The target is 5-formyltetrahydrofolate cyclo-ligase from Bacteroidales: MSNIQEDKNRLRKKISSIKNEYNKEELERRSQEVLDVLELTGVFQSAKTIFIYNSMEDEVKTSDFIRKWEKEKDFYTPVVKGDEIIFRQCNINTQLKESSFGIQEPIGENFSDYSKVDLVIVPGLAFDRKKNRMGRGKGYYDRFLPKLTAPKMGICFEFQLFDTIPSDKNDIKMDYIVSENEFIW

The starting design is a 93-residue minibinder: MSDDEFQAEMKQIGLAFRRRIMDDEAAGEPSDATVRRQRRAFNAFMKAHANFTKARRELAQAGGGDRERREIDVRRARRRVEEALEDLLEALR

Predicted structure:
Amino acid sequence: MSNIQEDKNRLRKKISSIKNEYNKEELERRSQEVLDVLELTGVFQSAKTIFIYNSMEDEVKTSDFIRKWEKEKDFYTPVVKGDEIIFRQCNINTQLKESSFGIQEPIGENFSDYSKVDLVIVPGLAFDRKKNRMGRGKGYYDRFLPKLTAPKMGICFEFQLFDTIPSDKNDIKMDYIVSENEFIW
Amino acid sequence: MSDDEFQAEMKQIGLAFRRRIMDDEAAGEPSDATVRRQRRAFNAFMKAHANFTKARRELAQAGGGDRERREIDVRRARRRVEEALEDLLEALR
């Protein structure tokens, strides 16, 4: 295991421990605070076609946010296909199927013209002030994001935002980061 | 001005001032110290606005025993947005 990979694993364990200090209700309250900050950003306000995600319980919760904005924004959420992700529309009329990972995945046609995406909202386990991102270790977003020219916005709780995190050449930087306390651009 | 009108107006002001900060930075006008000061003031303003939004949401959800405390929280949060706006205007001068 490389020094960088070992450092990433230590950080994953640290974050897992921190998350255990928060119950579901507190994470939901903090999720709303993060999304209140996101809504104030010009990059979100001007975006029409938005790639976002269907959250796990320990992520910034996105389901209410998607519902709130679906009359004004066209949201798409990921579906895992092998080692890659693709995106499909997600709105009140979309049928969802639970994946083997426990994540709700939309049923429908795949999004095809990535040049038309205005904003991609990205989860992560950790971010830093230089806009590095660390995911869960499977590399889905790191392989996917280079296919887009759209701005990449990481969203996270403040406790997932560090001064510095381990990063390597394969990790994709964000263009923006939002927490309940900060908008980093 | 009502709390609804205040909330909406402060959102529009934030959007306009962020665009001004971005434009000035792209033109190469401010020093690094000025950039850091302006970004810090803007983040404080955004946080104050988000805290006001949160206080209003908590008031809307409050039961009878909690209502007076939540009304105080909203007034305090509104005042903090006003203070943060003044600080942001000063940083932009």
């Amino acid at each position: 295991m490389s020094n960088i990979q070992e450092d990433k694993n230590r950080l994953r364990k640290k974050i897992s421990s921190i998350k255990n200090e928060y119950n579901k209700e507190e994470l939901e309250r903090r999720s709303q605070e993060v999304l209140d900050v996101l809504e104030l950003t010009g990059v979100f306000q001007s975006a029409k076609t938005i790639f976002i995600y269907n959250s796990m319980e320990d992520e910034v919760k996105t389901s209410d946010f998607i519902r709130k904005w679906e009359k004004e924004k066209d949201f798409y959420t990921p579906v895992v296909k092998g080692d890659e992700i693709i995106f499909r529309q997600c709105n009140i009329n979309t049928q969802l199927k639970e994946s083997s990972f426990g994540i709700q995945e939309p049923i429908g046609e795949n999004f095809s013209d990535y040049s038309k995406v205005d904003l991609v909202i990205v989860p992560g386990l950790a971010f830093d002030r230089k806009k590095n991102r660390m995911g869960r270790g499977k590399g889905y977003y790191d392989r996917f994001l280079p296919k887009l020219t759209a701005p990449k916005m990481g969203i996270c709780f403040e406790f997932q935002l560090f001064d510095t995190i381990p990063s390597d050449k394969n990790d994709i930087k964000m263009d923006y980061i939002v927490s309940e306390n900060e908008f980093i651009w | 001005m009502s709390d609804d009108e205040f909330q909406a107006e402060m959102k529009q002001i934030g959007l306009a001032f962020r665009r001004r900060i971005m434009d000035d930075e792209a033109a190469g006008e401010p020093s690094d110290a000025t950039v850091r000061r302006q970004r810090r003031a803007f983040n404080a303003f955004m946080k104050a606005h988000a805290n006001f939004t949160k206080a209003r949401r908590e008031l809307a959800q409050a039961g009878g025993g909690d209502r007076e405390r939540r009304e105080i929280d909203v007034r305090r949060a509104r005042r903090r947005v006003e203070e943060a706006l003044e600080d942001l205007l000063e940083a932009l001068r």

The site has two parts. A mostly helical stretch of the target offers acidic E33 and D36, hydrophobic L40 and polar Q45, while the end of its chain offers N181 and the aromatic F183 and W185. The binder faces them with helices 1 and 2. All structures and binding outcomes here come from computation, and none is measured.

Q: What is your best estimate: does M46I, in binder helix 2, strengthen, weaken or preserve binding?

A: It strengthens binding greatly, by this estimate. Methionine rests against target L40 and F183. Isoleucine keeps only L40, while binder M22 gains a contact with target W185. The shorter, branched side chain may let the helices settle better on the site. The swap is carried forward.

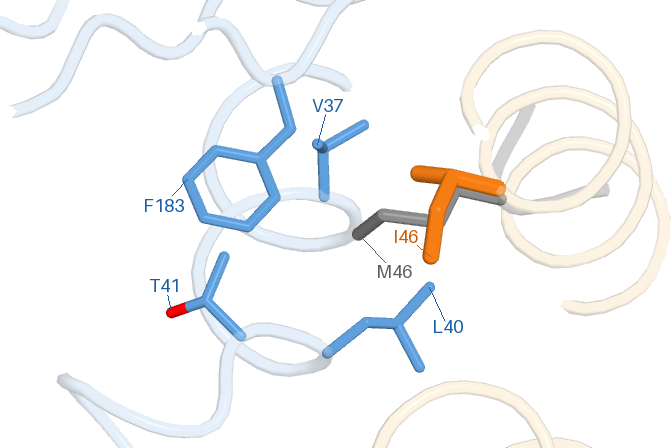
M46I beside target V37, L40, T41 and F183, with the old side chain gray, the new one orange and target residues blue. Only one of the repeated predictions is pictured each time, with dashes for its possible hydrogen bonds; the text follows the consensus of the predictions, so the two can differ.

Q: Can you indicate whether R39V, in helix 2, raises, lowers or preserves binding?

A: It sharply lowers predicted binding. Arginine lies against target W185 and hydrogen-bonds to its backbone. Valine is much shorter and its side chain cannot make that bond, which may be why the mutant has no reliable modelled placement. R39 stays.

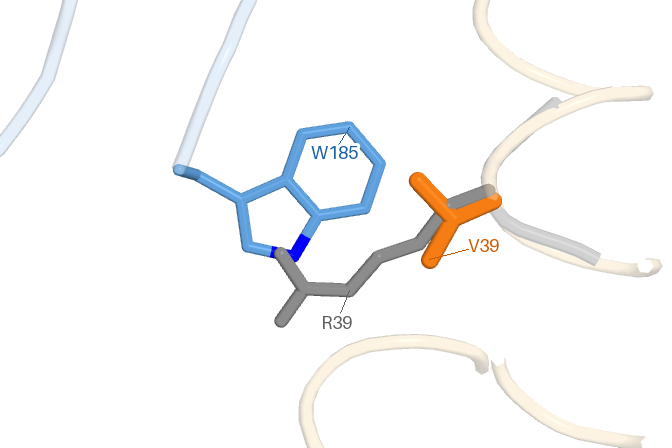
R39V, overlaid on the earlier design's pose, with target W185.

Q: Does K54D, in helix 2, improve complementarity with the target?

A: No, predicted binding worsens greatly. Lysine forms a salt bridge with target E33, though it also sits near the positive target R29. With aspartate, the binder's position becomes uncertain. Trading the bridge for repulsion from E33 probably outweighs any attraction to R29. K54 stays.

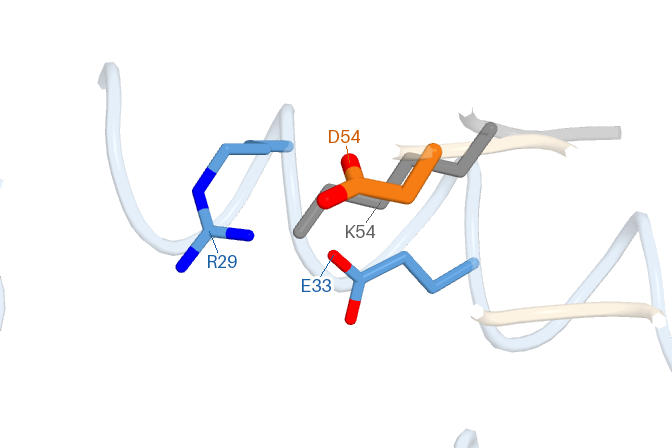
K54D with target R29 and E33.

Q: Would you estimate that R57T, in helix 2, strengthens, weakens or preserves binding?

A: It weakens binding severely, by this estimate. Arginine touches target Q32 and pairs with the charge of target D36. Threonine, short and neutral, probably does neither, and no convincing bound arrangement emerges. The swap is dropped.

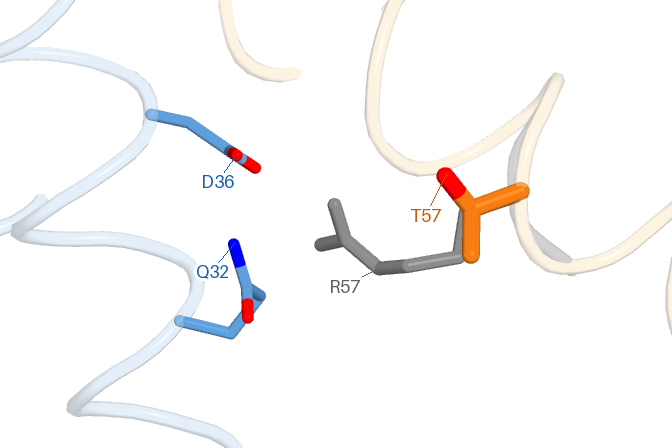
R57T, overlaid on the earlier design's pose, with target Q32 and D36.

Q: Does I46S, in helix 2, raise, lower or preserve binding?

A: It lowers computed binding by a wide margin. Isoleucine covers target L40, whereas the serine mutant cannot be placed with confidence. Taken with methionine, this suggests that the position needs hydrophobic bulk of a suitable shape. I46 stays.

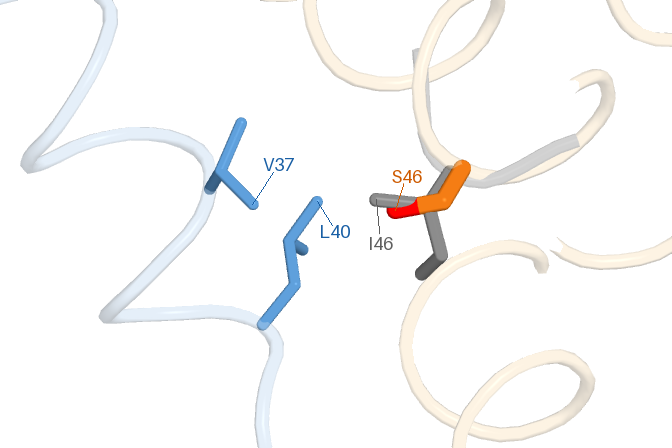
I46S, overlaid on the earlier design's pose, with target V37 and L40.

Q: Does K47R, in helix 2, improve the fit at the interface?

A: No, binding is predicted to be far worse. Both side chains touch target N181, but only lysine hydrogen-bonds to it. Since the charge is unchanged, the likely problem is the geometry of arginine's broad, flat tip. K47 is retained.

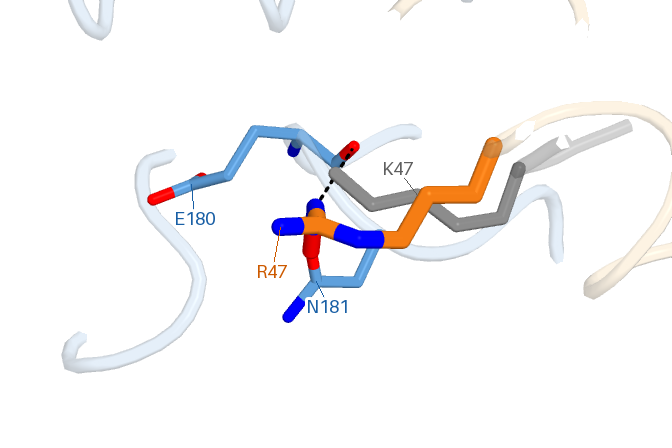
K47R with target E180 and N181.

Q: By your best estimate, does E25R, in helix 1, strengthen, weaken or preserve binding?

A: It weakens binding greatly, by this estimate. Glutamate only grazes target W185, yet the arginine mutant has no dependable bound model. So slight a contact does not explain so large a loss. E25 stays.

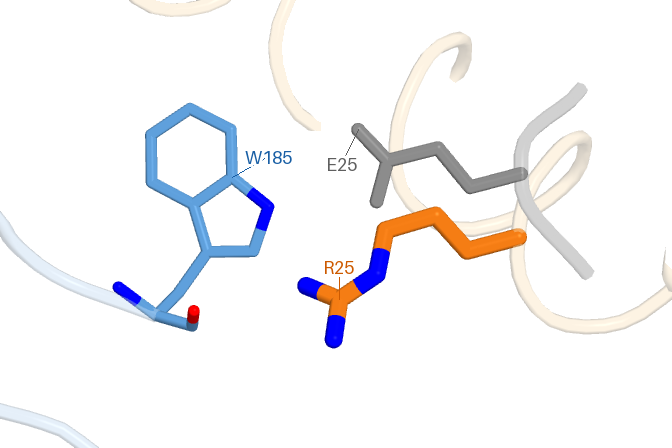
E25R, overlaid on the earlier design's pose, with target W185.

Q: Can you say whether H49Q, in helix 2, raises, lowers or preserves binding?

A: It raises predicted binding. Glutamine sits against target L40, as histidine does. The gains lie elsewhere: binder K11 meets target Q45, binder I21 meets target W185, and binder F42 meets target F183. A small shift in how the binder sits may be responsible. H49Q joins M46I in the best design so far.

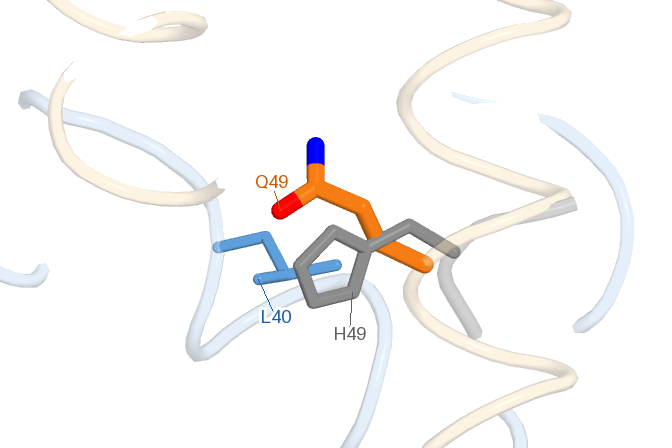
H49Q with target L40.

Q: Does R39L, in helix 2, improve complementarity with the target?

A: No, modelled binding worsens sharply. Arginine's hold on target W185 gives way to a complex with no trustworthy arrangement. Leucine is larger than valine but also fares badly, suggesting that hydrophobic contact cannot replace arginine's reach and its hydrogen bond to the target backbone. R39 stays.

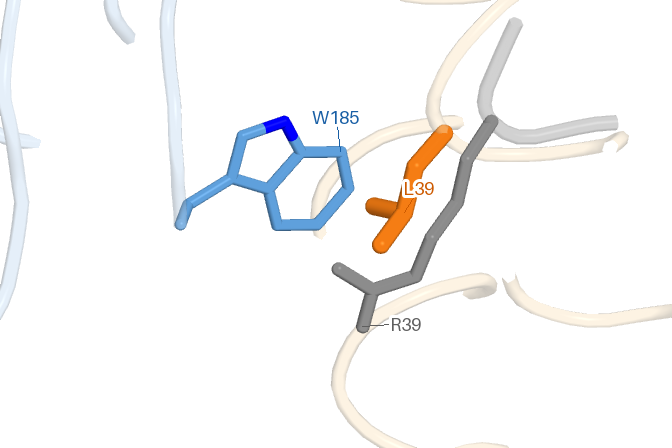
R39L with target W185.

Q: Do you expect I21M, in helix 1, to strengthen, weaken or preserve binding?

A: It roughly preserves binding, by this estimate. Either hydrophobic side chain leans on target W185. The mutant loses binder F42's contact with target F183 and binder N43's hydrogen bond to W185, at little apparent net cost. The best design so far keeps I21.

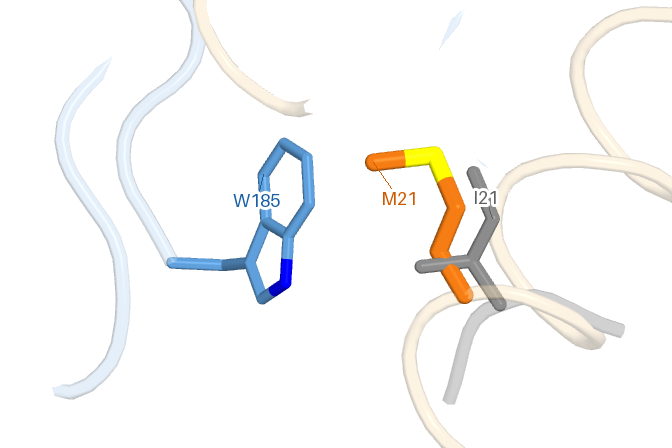
I21M with target W185.

Q: Does F42R, in helix 2, raise, lower or preserve binding?

A: It lowers expected binding steeply. Phenylalanine nestles against target F183 and W185, while arginine leaves the binding mode unresolved. The swap probably removes ring packing and puts a charge in a hydrophobic patch. F42 stays.

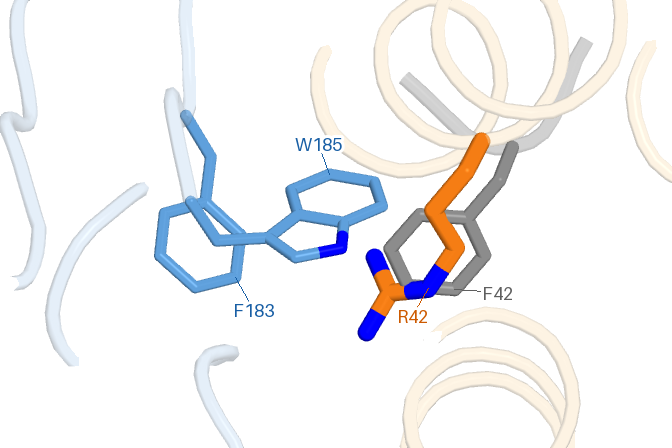
F42R with target F183 and W185.

Q: Does R18E, in helix 1, improve complementarity at the interface?

A: Yes, predicted binding improves. Arginine lies along target F183 and W185. Glutamate keeps F183, touches target T41 and G42, and hydrogen-bonds to the backbone of target G42 and V43. Its oxygens can accept bonds from backbone NH groups, which plausibly explains the gain.

Binder M22 also picks up target F183, and binder E25 forms a hydrogen bond to target W185. Binder N43 loses its bond to W185, and binder A50 loses contact with target D36. R18E is carried forward with M46I and H49Q.

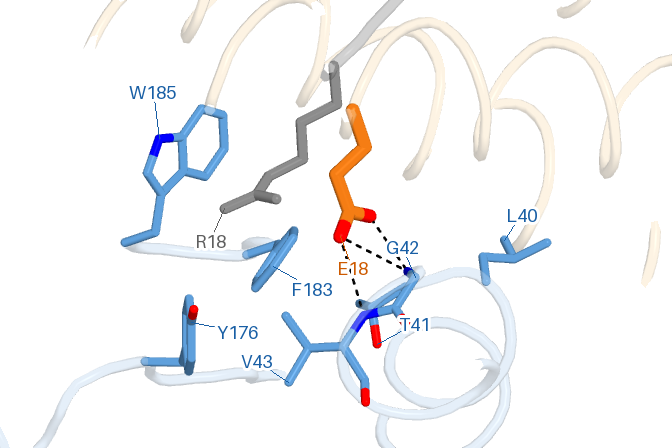
R18E with target L40, T41, G42, V43, Y176, F183 and W185.

Q: What is your estimate for L15Y, in helix 1: stronger, weaker or similar binding?

A: Similar, by this estimate. Leucine touches only target Q45. Tyrosine adds target L40, T41 and G42, plus a hydrogen bond to the backbone of target E39, but binder K11 loses its contact with Q45. The changes may offset each other, so more contacts need not mean a better design. L15 stays.

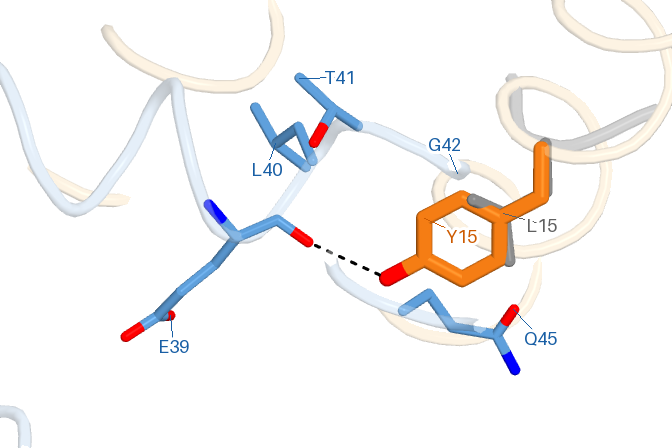
L15Y with target E39, L40, T41, G42 and Q45.

Q: Can you indicate whether M22F, in helix 1, raises, lowers or preserves binding?

A: It more or less preserves predicted binding. Phenylalanine keeps methionine's contacts with target F183 and W185 and extends to target V43 and Y176. Covering the aromatic pair may be all this position needs to do. M22 is retained.

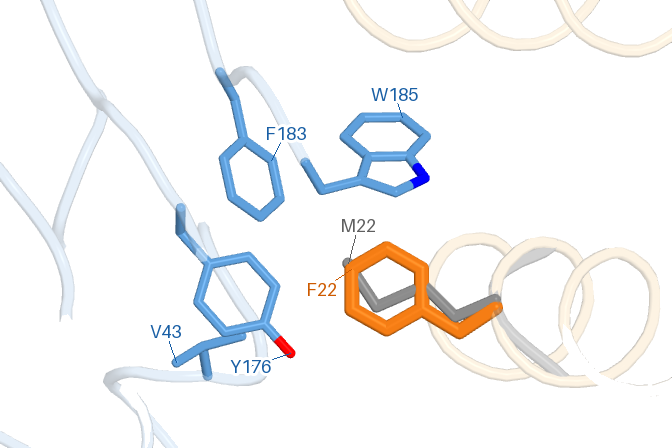
M22F with target V43, Y176, F183 and W185.

Q: Does E18Q, in helix 1, improve the fit to the target?

A: No, computed binding is essentially unchanged. Glutamine still touches target T41 and F183, and bonds to the target backbone at L40 and G42 instead of G42 and V43. Binder I46 also gains a contact with F183. Hydrogen bonding to this stretch therefore seems to matter more than negative charge. E18 stays.

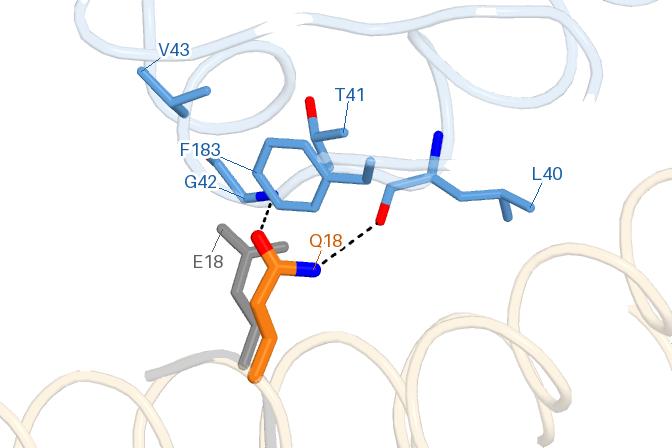
E18Q with target L40, T41, G42, V43 and F183.

The best design overall carries R18E, M46I and H49Q. It is predicted to bind far better than the start, and its interface is modelled with confidence.

Its sequence is: MSDDEFQAEMKQIGLAFERRIMDDEAAGEPSDATVRRQRRAFNAFIKAQANFTKARRELAQAGGGDRERREIDVRRARRRVEEALEDLLEALR

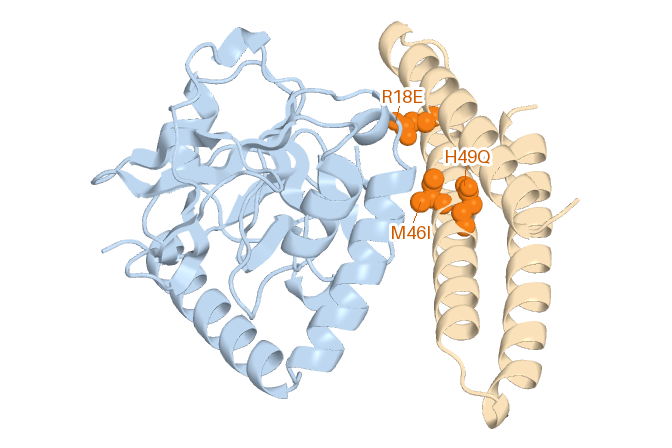
The whole final complex, with the target pale blue, the binder pale orange and the side chains that differ from the start as orange spheres.

The predictions favor a binder with a hydrophobic center and well-placed polar anchors, carried largely by helix 2. In the center, they favor branched, hydrophobic I46 and neutral Q49 against target L40, and aromatic F42 against target F183 and W185. On one side, long, positive K54 and R57 pair with target E33 and D36. At the target's chain end, binder R39 bonds to the backbone of W185, and binder K47 bonds to N181.

On helix 1, they favor glutamate or glutamine at position 18, bonding to the target backbone around G42. Positions 15, 21 and 22 tolerate the hydrophobic or aromatic alternatives tried, with no clear predicted gain. The swaps to avoid are those that shorten an anchor and remove or reverse its charge at 39, 54 or 57, put a small polar residue at 46, or introduce arginine at 25, 42 or 47.